The target is an HxlR family transcriptional regulator from Eubacteriales.

Target sequence: MLTLEEFREGIKTADPGKDCPVAKTLELLGGKWTSRVIFELQRRDAVRFGELKRSLADTTNTMLSSTLKRLEEAGIVERRQYEEMPVRVEYSLTEAGREMLPVFYEMAKWGSRYFGIELE

Starting minibinder sequence: SSPPERIVRRNFEVFKRKFEEIKRIPDPEERRLLLQLLHIFLSLYMSFLSARGDASPELMRAFEALQDAMLRAIQ

In silico complex, binder last:
Amino acid sequence: MLTLEEFREGIKTADPGKDCPVAKTLELLGGKWTSRVIFELQRRDAVRFGELKRSLADTTNTMLSSTLKRLEEAGIVERRQYEEMPVRVEYSLTEAGREMLPVFYEMAKWGSRYFGIELE
Amino acid sequence: SSPPERIVRRNFEVFKRKFEEIKRIPDPEERRLLLQLLHIFLSLYMSFLSARGDASPELMRAFEALQDAMLRAIQ
């Protein structure tokens, strides 16, 4: 996973009209449940699928499963399977995933000003 | 009503107004980008509201309907 410094260096060399890291980030974050899954995993360490689903009212197994798979493929979520009976599977944020919290904070600050949303 | 709920209701109306404004942008690439940004910010706001318990279940359902409308517009 890219460090913050590596990400900053990529912005310096980005050509107009090429795939932009910001555009890829927006695409990643654009799913209905994406930010809520990341936010919930910030609050709790190592969460089972059923626990996470119960925290996210109105999601479906299909929606949550696809969201977790996409986040795992992006290196934001870690899926861990334990050798025991029955099999135990837990989800947590990677280091890169935990680094999304400051990003969300800055997006909230910028968005509240840009869109005129009062947070208090 | 309490001050937090009053602010949340005002913010809901702001999100609705911004959604309608963005839908009228003629350029499809600009429209899609701004819809994506608004939707992401709405999602973060909804996560914040849920964590604090600042919105009634009725108001949260209204936010969810607005979110679904934004997602349909992005497609």
């Amino acid at each position: 996973m890219l460090t913050l410094e590596e990400f900053r260096e990529g912005i310096k060399t980005a050509d107009p009209g090429k795939d932009c890291p910001v555009a890829k980030t927006l695409e990643l974050l654009g799913g209905k449940w994406t930010s809520r899954v990341i936010f919930e995993l910030q609050r709790r360490d190592a969460v089972r699928f059923g626990e996470l689903k119960r925290s996210l009212a109105d999601t479906t197994n299909t929606m949550l499963s696809s969201t977790l798979k996409r986040l795992e493929e992006a290196g934001i979520v870690e899926r861990r399977q334990y050798e025991e009976m029955p099999v135990r599977v837990e989800y947590s944020l990677t280091e890169a995933g935990r680094e999304m919290l400051p990003v969300f904070y800055e997006m909230a600050k910028w968005g509240s000003r840009y869109f005129g949303i009062e947070l208090e | 009503s309490s001050p937090p709920e009053r602010i949340v209701r005002r913010n809901f109306e702001v999100f609705k107004r911004k959604f309608e404004e963005i839908k009228r942008i003629p350029d499809p690439e600009e429209r899609r980008l701004l819809l994506q940004l608004l939707h992401i910010f709405l999602s973060l706001y909804m996560s914040f509201l849920s964590a604090r318990g600042d919105a009634s279940p009725e108001l949260m359902r209204a936010f969810e309907a607005l979110q679904d409308a934004m997602l349909r517009a992005i497609q």

All structures and outcomes below come from a computer model and remain predictions, unchecked by measurement.

The first mutant was L34I/H39N. In the binder's second helix, Leu34 grazed the target's Tyr114, and His39 brushed its Gly30, Gly31 and Lys32. Predicted binding was essentially unchanged, so the starting design remained the template. Asn39 hydrogen-bonded to the target's Gly30 backbone, but binder Gln67 lost a backbone bond, possibly offsetting the gain.

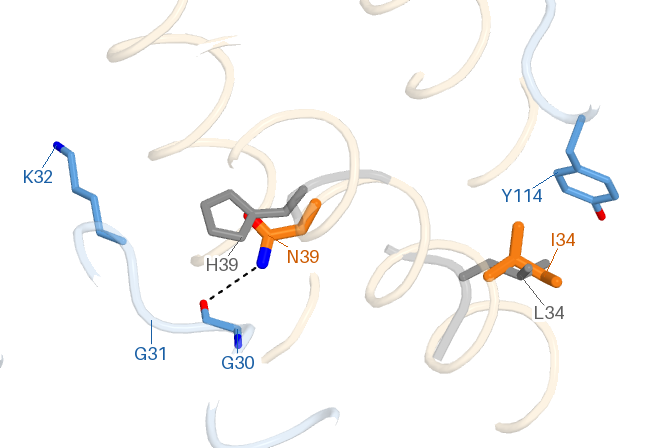
L34I/H39N near target Gly30, Gly31, Lys32 and Tyr114, with old side chains gray, new ones orange and target residues blue. In every panel, a dashed line is a polar contact in that particular model; the description keeps to bonds found in a majority of the models.

N11K/H39N paired the same His39 replacement with one in the first helix, where Asn11 lay against the target's Ile117 and bonded to its Glu118 backbone. This was predicted to strengthen binding and became the template. Lys11 kept those contacts, Asn39 again bonded to target Gly30, and binder Phe41 and Leu44 gained packing, although other contacts disappeared. Lysine may suit this acidic target tail, but its contribution was not isolated.

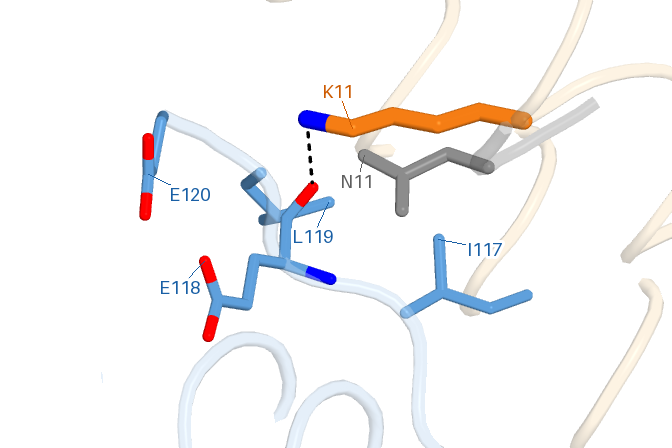
N11K beside target Ile117, Glu118, Leu119 and Glu120.

L38V/F41L shrank two side chains in the second helix. Leu38 rested on the target's Phe115, while Phe41 spanned its Ala108, Gly111, Ser112, Phe115, Ile117 and Leu119. Predicted binding was greatly reduced. The model could not place this mutant reliably, so any structural explanation is uncertain.

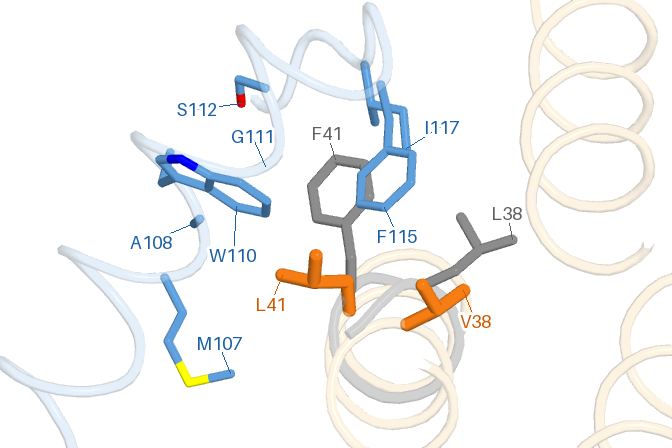
L38V/F41L with target Ala108, Gly111, Phe115 and Ile117.

In I40H/S47P, binder Ile40 had been nestled against the target's Leu26, Leu29 and Met107, and Ser47 had met its Ser35, Arg36 and Phe39. The pair was predicted to weaken binding severely. His40 lost target Leu26, and Pro47 held no stable contact. A polar ring probably suits this greasy patch poorly, and proline may distort the helix.

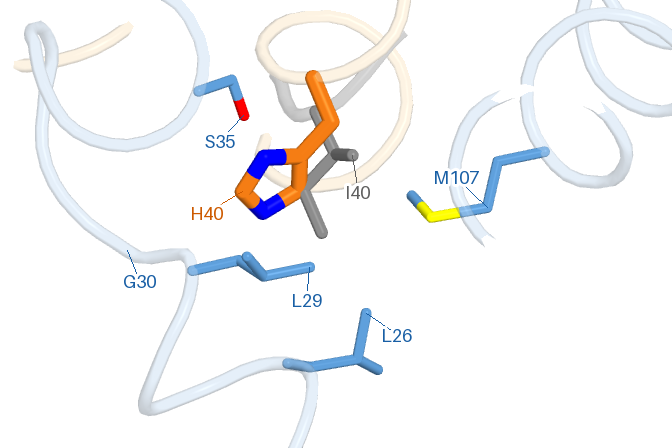
I40H with target Leu26, Leu29 and Met107.

F41I/Q67D replaced the binder's broadly packed Phe41 and, in the third helix, Gln67, which leaned on the target's Lys32. Predicted binding fell sharply. Asp67 formed a salt bridge with that lysine, but Ile41 reached only target Met107 and Gly111. A short, branched side chain apparently cannot cover the surface that the ring did.

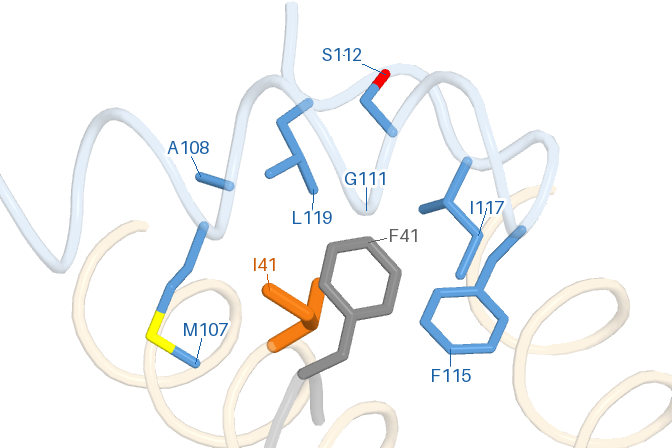
F41I with target Met107, Gly111, Phe115 and Ile117.

V14L/K18R altered the first helix, where Val14 touched the target's Ile117 and Lys18 its Phe115. Predicted binding was improved, and this mutant became the template. Leu14 stayed on target Ile117, Arg18 hydrogen-bonded to the Phe115 backbone, and binder Leu37 gained contact with that phenylalanine. Leucine's extra bulk, arginine's hydrogen bond or both may have helped.

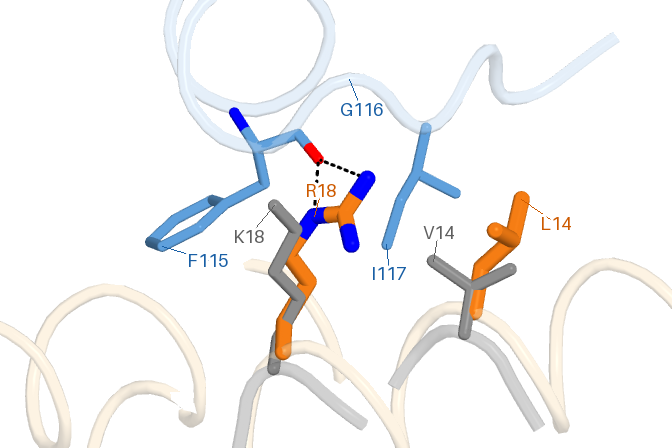
V14L/K18R beside target Phe115, Gly116 and Ile117.

Next came S43Y/Y45Q. Binder Ser43 bonded through its backbone to the target's Ser35, and Tyr45 lay on its Leu119. The model predicted much weaker binding. Tyr43 hydrogen-bonded to the target backbone from Gly30 to Lys32, and Gln45 still touched Leu119. These contacts do not explain the drop, though losing the ring at 45 may have mattered.

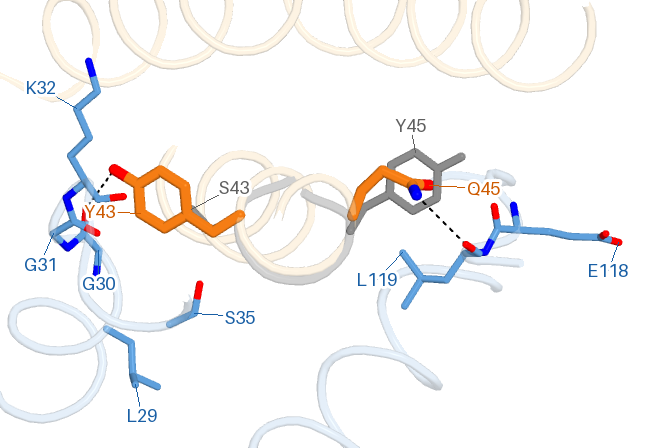
S43Y/Y45Q with target Gly30, Gly31, Lys32 and Leu119.

F41Y/S43Q added a hydroxyl to the binder's Phe41, on the patch around target Gly111, and lengthened Ser43, next to target Ser35. The replacements were predicted to strengthen binding and were carried into the template. Tyr41 preserved the ring's packing and added hydrogen bonds to the target backbone at Ser112 and Ile117. Gln43 bonded to the backbone of target Leu29, Gly31, Ser35 and Arg36. Both seem to satisfy exposed backbone groups, so the credit cannot be divided.

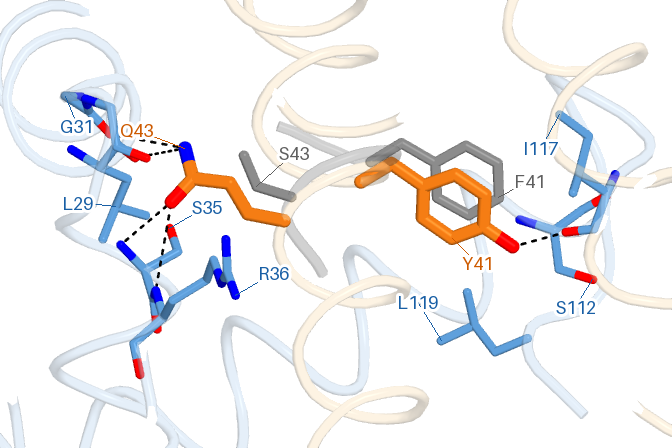
F41Y/S43Q with target Leu29, Gly31, Ser35, Arg36, Ser112 and Ile117.

F15E/R18S changed binder Phe15, which sat on the target's Ile117, and Arg18, which held its Phe115. Predicted binding was markedly reduced. Glu15 still touched the isoleucine, but Ser18 made only glancing contact and the backbone bond was gone. Serine is probably too short, and a carboxylate a poor neighbor for a hydrophobic residue.

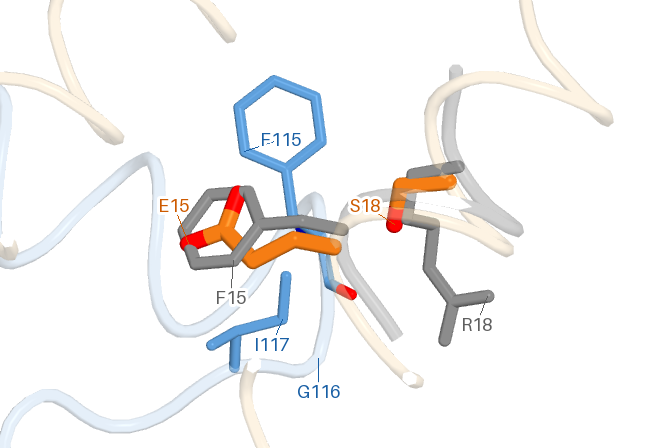
F15E/R18S beside target Phe115, Gly116 and Ile117.

In L14F/D68I, the replaced residues were Leu14, against the target's Ile117, and Asp68, salt-bridged to its Lys32. A large loss of binding was predicted. Phe14 kept the same partner, whereas Ile68 could only pack against the lysine. Giving up the charge pair was a plausible cost, though the larger ring may also have fitted badly.

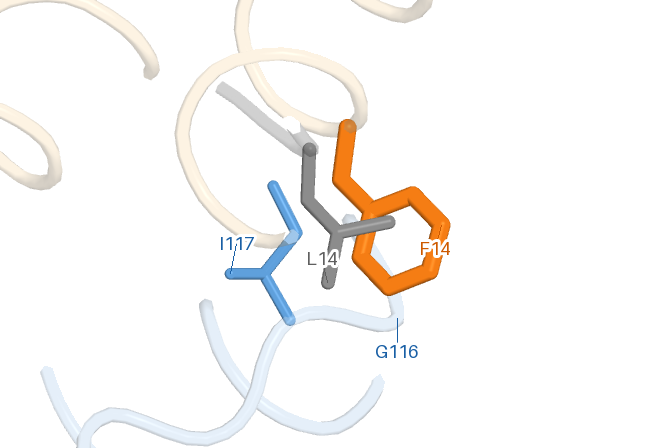
L14F beside target Gly116 and Ile117.

L38I/E64I involved binder Leu38, on the target's Phe115, and Glu64, which touched its Trp33 and paired with its Arg36 but sat near the like-charged Asp58. Predicted binding stayed about level, and the template was retained. Ile38 kept its contact, while Ile64 touched only target Asp58. Relief from repulsion may have balanced the lost salt bridge.

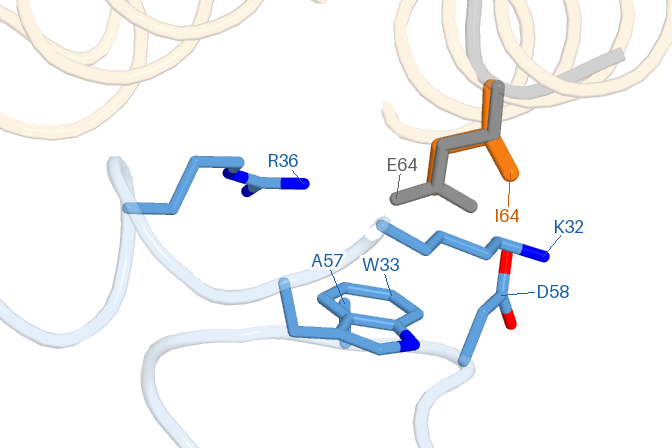
E64I with target Trp33, Arg36 and Asp58.

I40M/E64R replaced binder Ile40, among the target's Leu26, Leu29 and Met107, and reversed the charge of Glu64, between its Arg36 and Asp58. This was predicted to weaken binding greatly. Met40 kept the same partners, and Arg64 paired with target Asp58 but faced the positive Arg36. Binder Gln43 lost backbone bonds, suggesting that either replacement may have disturbed its fit.

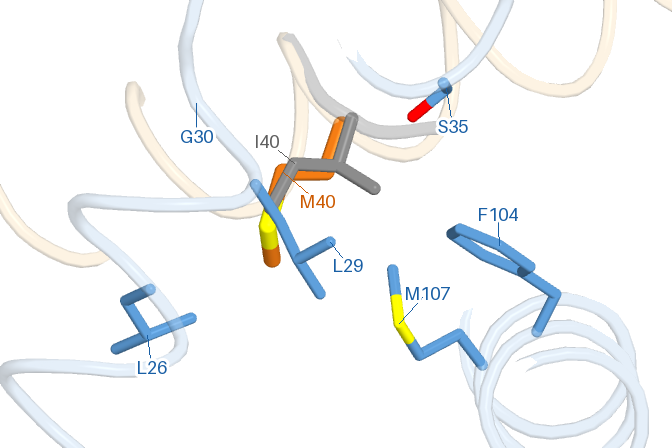
I40M with target Leu26, Leu29 and Met107.

L38Y/I40L enlarged binder Leu38, on target Phe115, and reshaped Ile40 in its hydrophobic patch. Predicted binding was far lower. Tyr38 still met the phenylalanine, but Leu40 lost target Leu26, and binder Gln43 let go of target Arg36. Side-chain shape may count at position 40, though the bulky tyrosine could also be responsible.

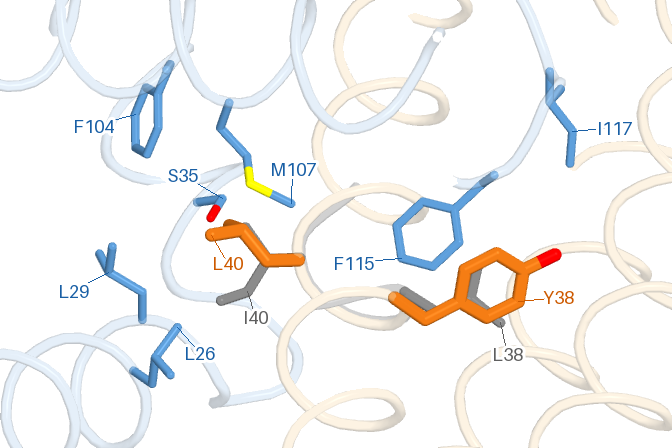
L38Y/I40L with target Leu26, Leu29, Met107 and Phe115.

Y41F/Q43D changed binder Tyr41, bonded to the backbone of target Ser112 and Ile117, and Gln43, bonded to the backbone around target Gly31 and Ser35. Predicted binding was reduced. Phe41 packed as before without the hydrogen bonds. Asp43 gained a salt bridge to target Arg36 but no longer reached Leu29 or Gly31. The new charge pair evidently did not repay the lost backbone bonds.

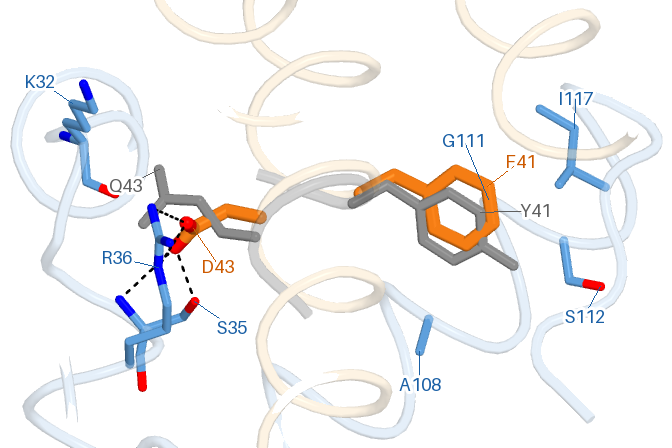
Y41F/Q43D with target Ser35, Arg36, Ser112 and Ile117.

In F15I/L71Y, binder Phe15 had touched the target's Ile117, and Leu71 its Lys32. The model predicted a steep decline in binding. Ile15 and Tyr71 kept those partners, and the tyrosine added target Gly31. However, binder Lys11 and Tyr41 each lost a backbone bond, hinting at a shifted grip on the target's tail.

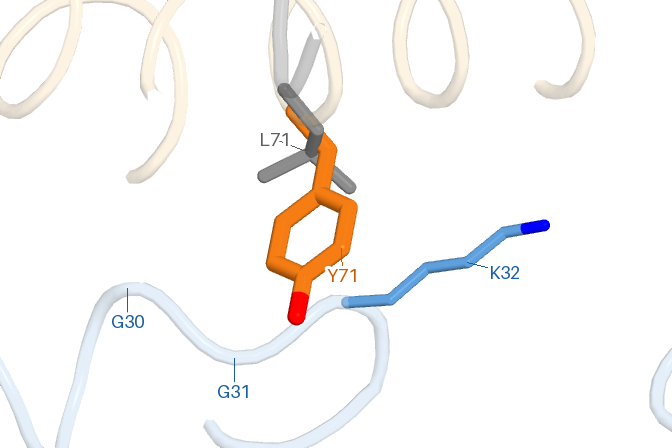
L71Y beside target Gly30, Gly31 and Lys32.

L14F/R32T replaced binder Leu14, on target Ile117, and Arg32, salt-bridged to target Glu27. It was predicted to weaken binding. Phe14 remained on the isoleucine, but Thr32 had no lasting contact, and binder Gln36 also lost its bond to the glutamate. Releasing that acid probably hurt, although Phe14, present in both this mutant and L14F/D68I, may share the blame.

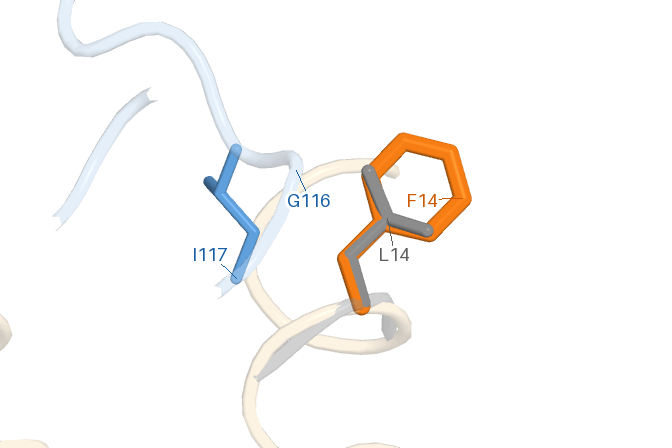
L14F with target Gly116 and Ile117.

L38I/L71K altered binder Leu38, against target Phe115, and Leu71, against target Lys32. Predicted binding went down. Ile38 held its contact, while Lys71 traded its packing for a bond to the target's Gly30 backbone. Since L38I had appeared in a neutral mutant, the likelier cause was placing a positive charge near the target's lysine.

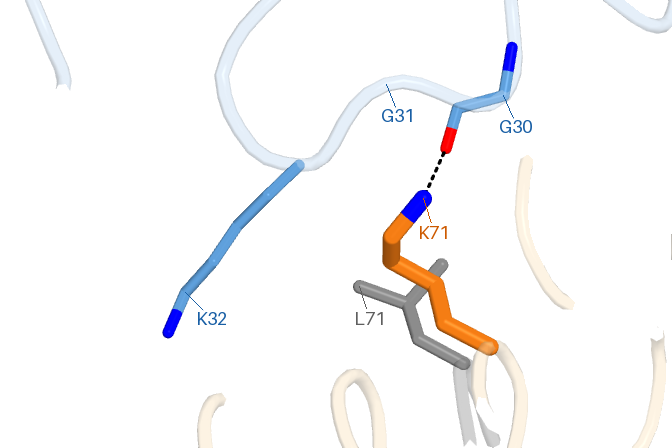
L71K beside target Gly30, Gly31 and Lys32.

L38N/N39D replaced binder Leu38, on target Phe115, and Asn39, bonded to the target's Gly30 backbone. Predicted binding was drastically reduced. Asn38 still touched the ring but offered little hydrophobic surface. Asp39 lost the hydrogen bond, probably because a carboxylate cannot donate one to a backbone carbonyl.

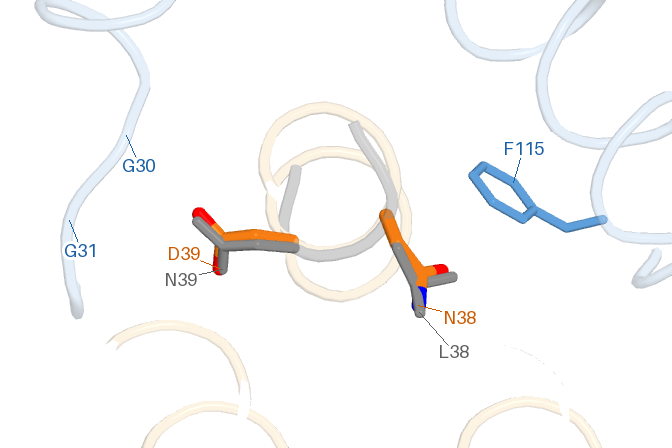
L38N/N39D with target Gly30, Gly31 and Phe115.

The best design overall was the template carrying N11K/V14L/K18R/H39N/F41Y/S43Q. It was predicted to bind far more strongly than the starting design, with a confidently modelled interface.

Final sequence: SSPPERIVRRKFELFKRRFEEIKRIPDPEERRLLLQLLNIYLQLYMSFLSARGDASPELMRAFEALQDAMLRAIQ

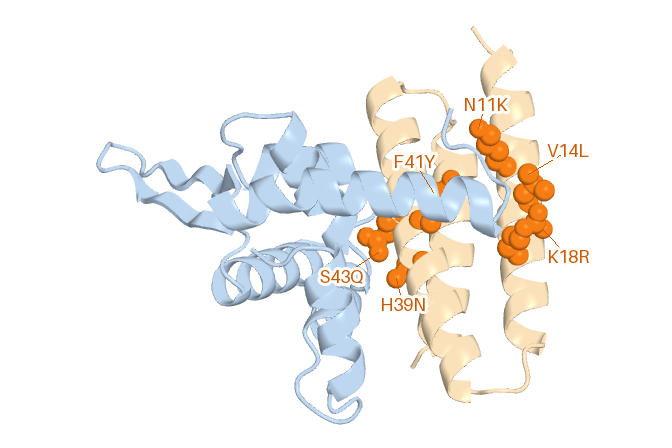
The whole final complex, with the target pale blue, the binder pale orange and side chains that differ from the start as orange spheres.

Since replacements came in pairs, the lessons for single positions are inferences. The predictions favor a hydrophobic core on the binder's second helix: isoleucine at 40 against target Leu26, Leu29 and Met107, leucine or isoleucine at 38 against Phe115, and an aromatic ring at 41, preferably tyrosine, across the surface from Ala108 to Leu119. Around that core, they favor side chains that hydrogen-bond to the target's backbone, namely binder Gln43, Asn39 and Arg18. Binder Lys11, Leu14 and Phe15 cover the target's Ile117, and Tyr45 its Leu119.

At the edges, the predictions favor keeping binder Arg32 opposite target Glu27, and binder Asp68 and Leu71 beside target Lys32. They argue against aliphatic residues at binder position 41, polar ones at 38 or 40, acids at 39 or 43, proline at 47, and positive charges at 64 or 71. A new salt bridge did not rescue any mutant that gave up core packing or backbone hydrogen bonds.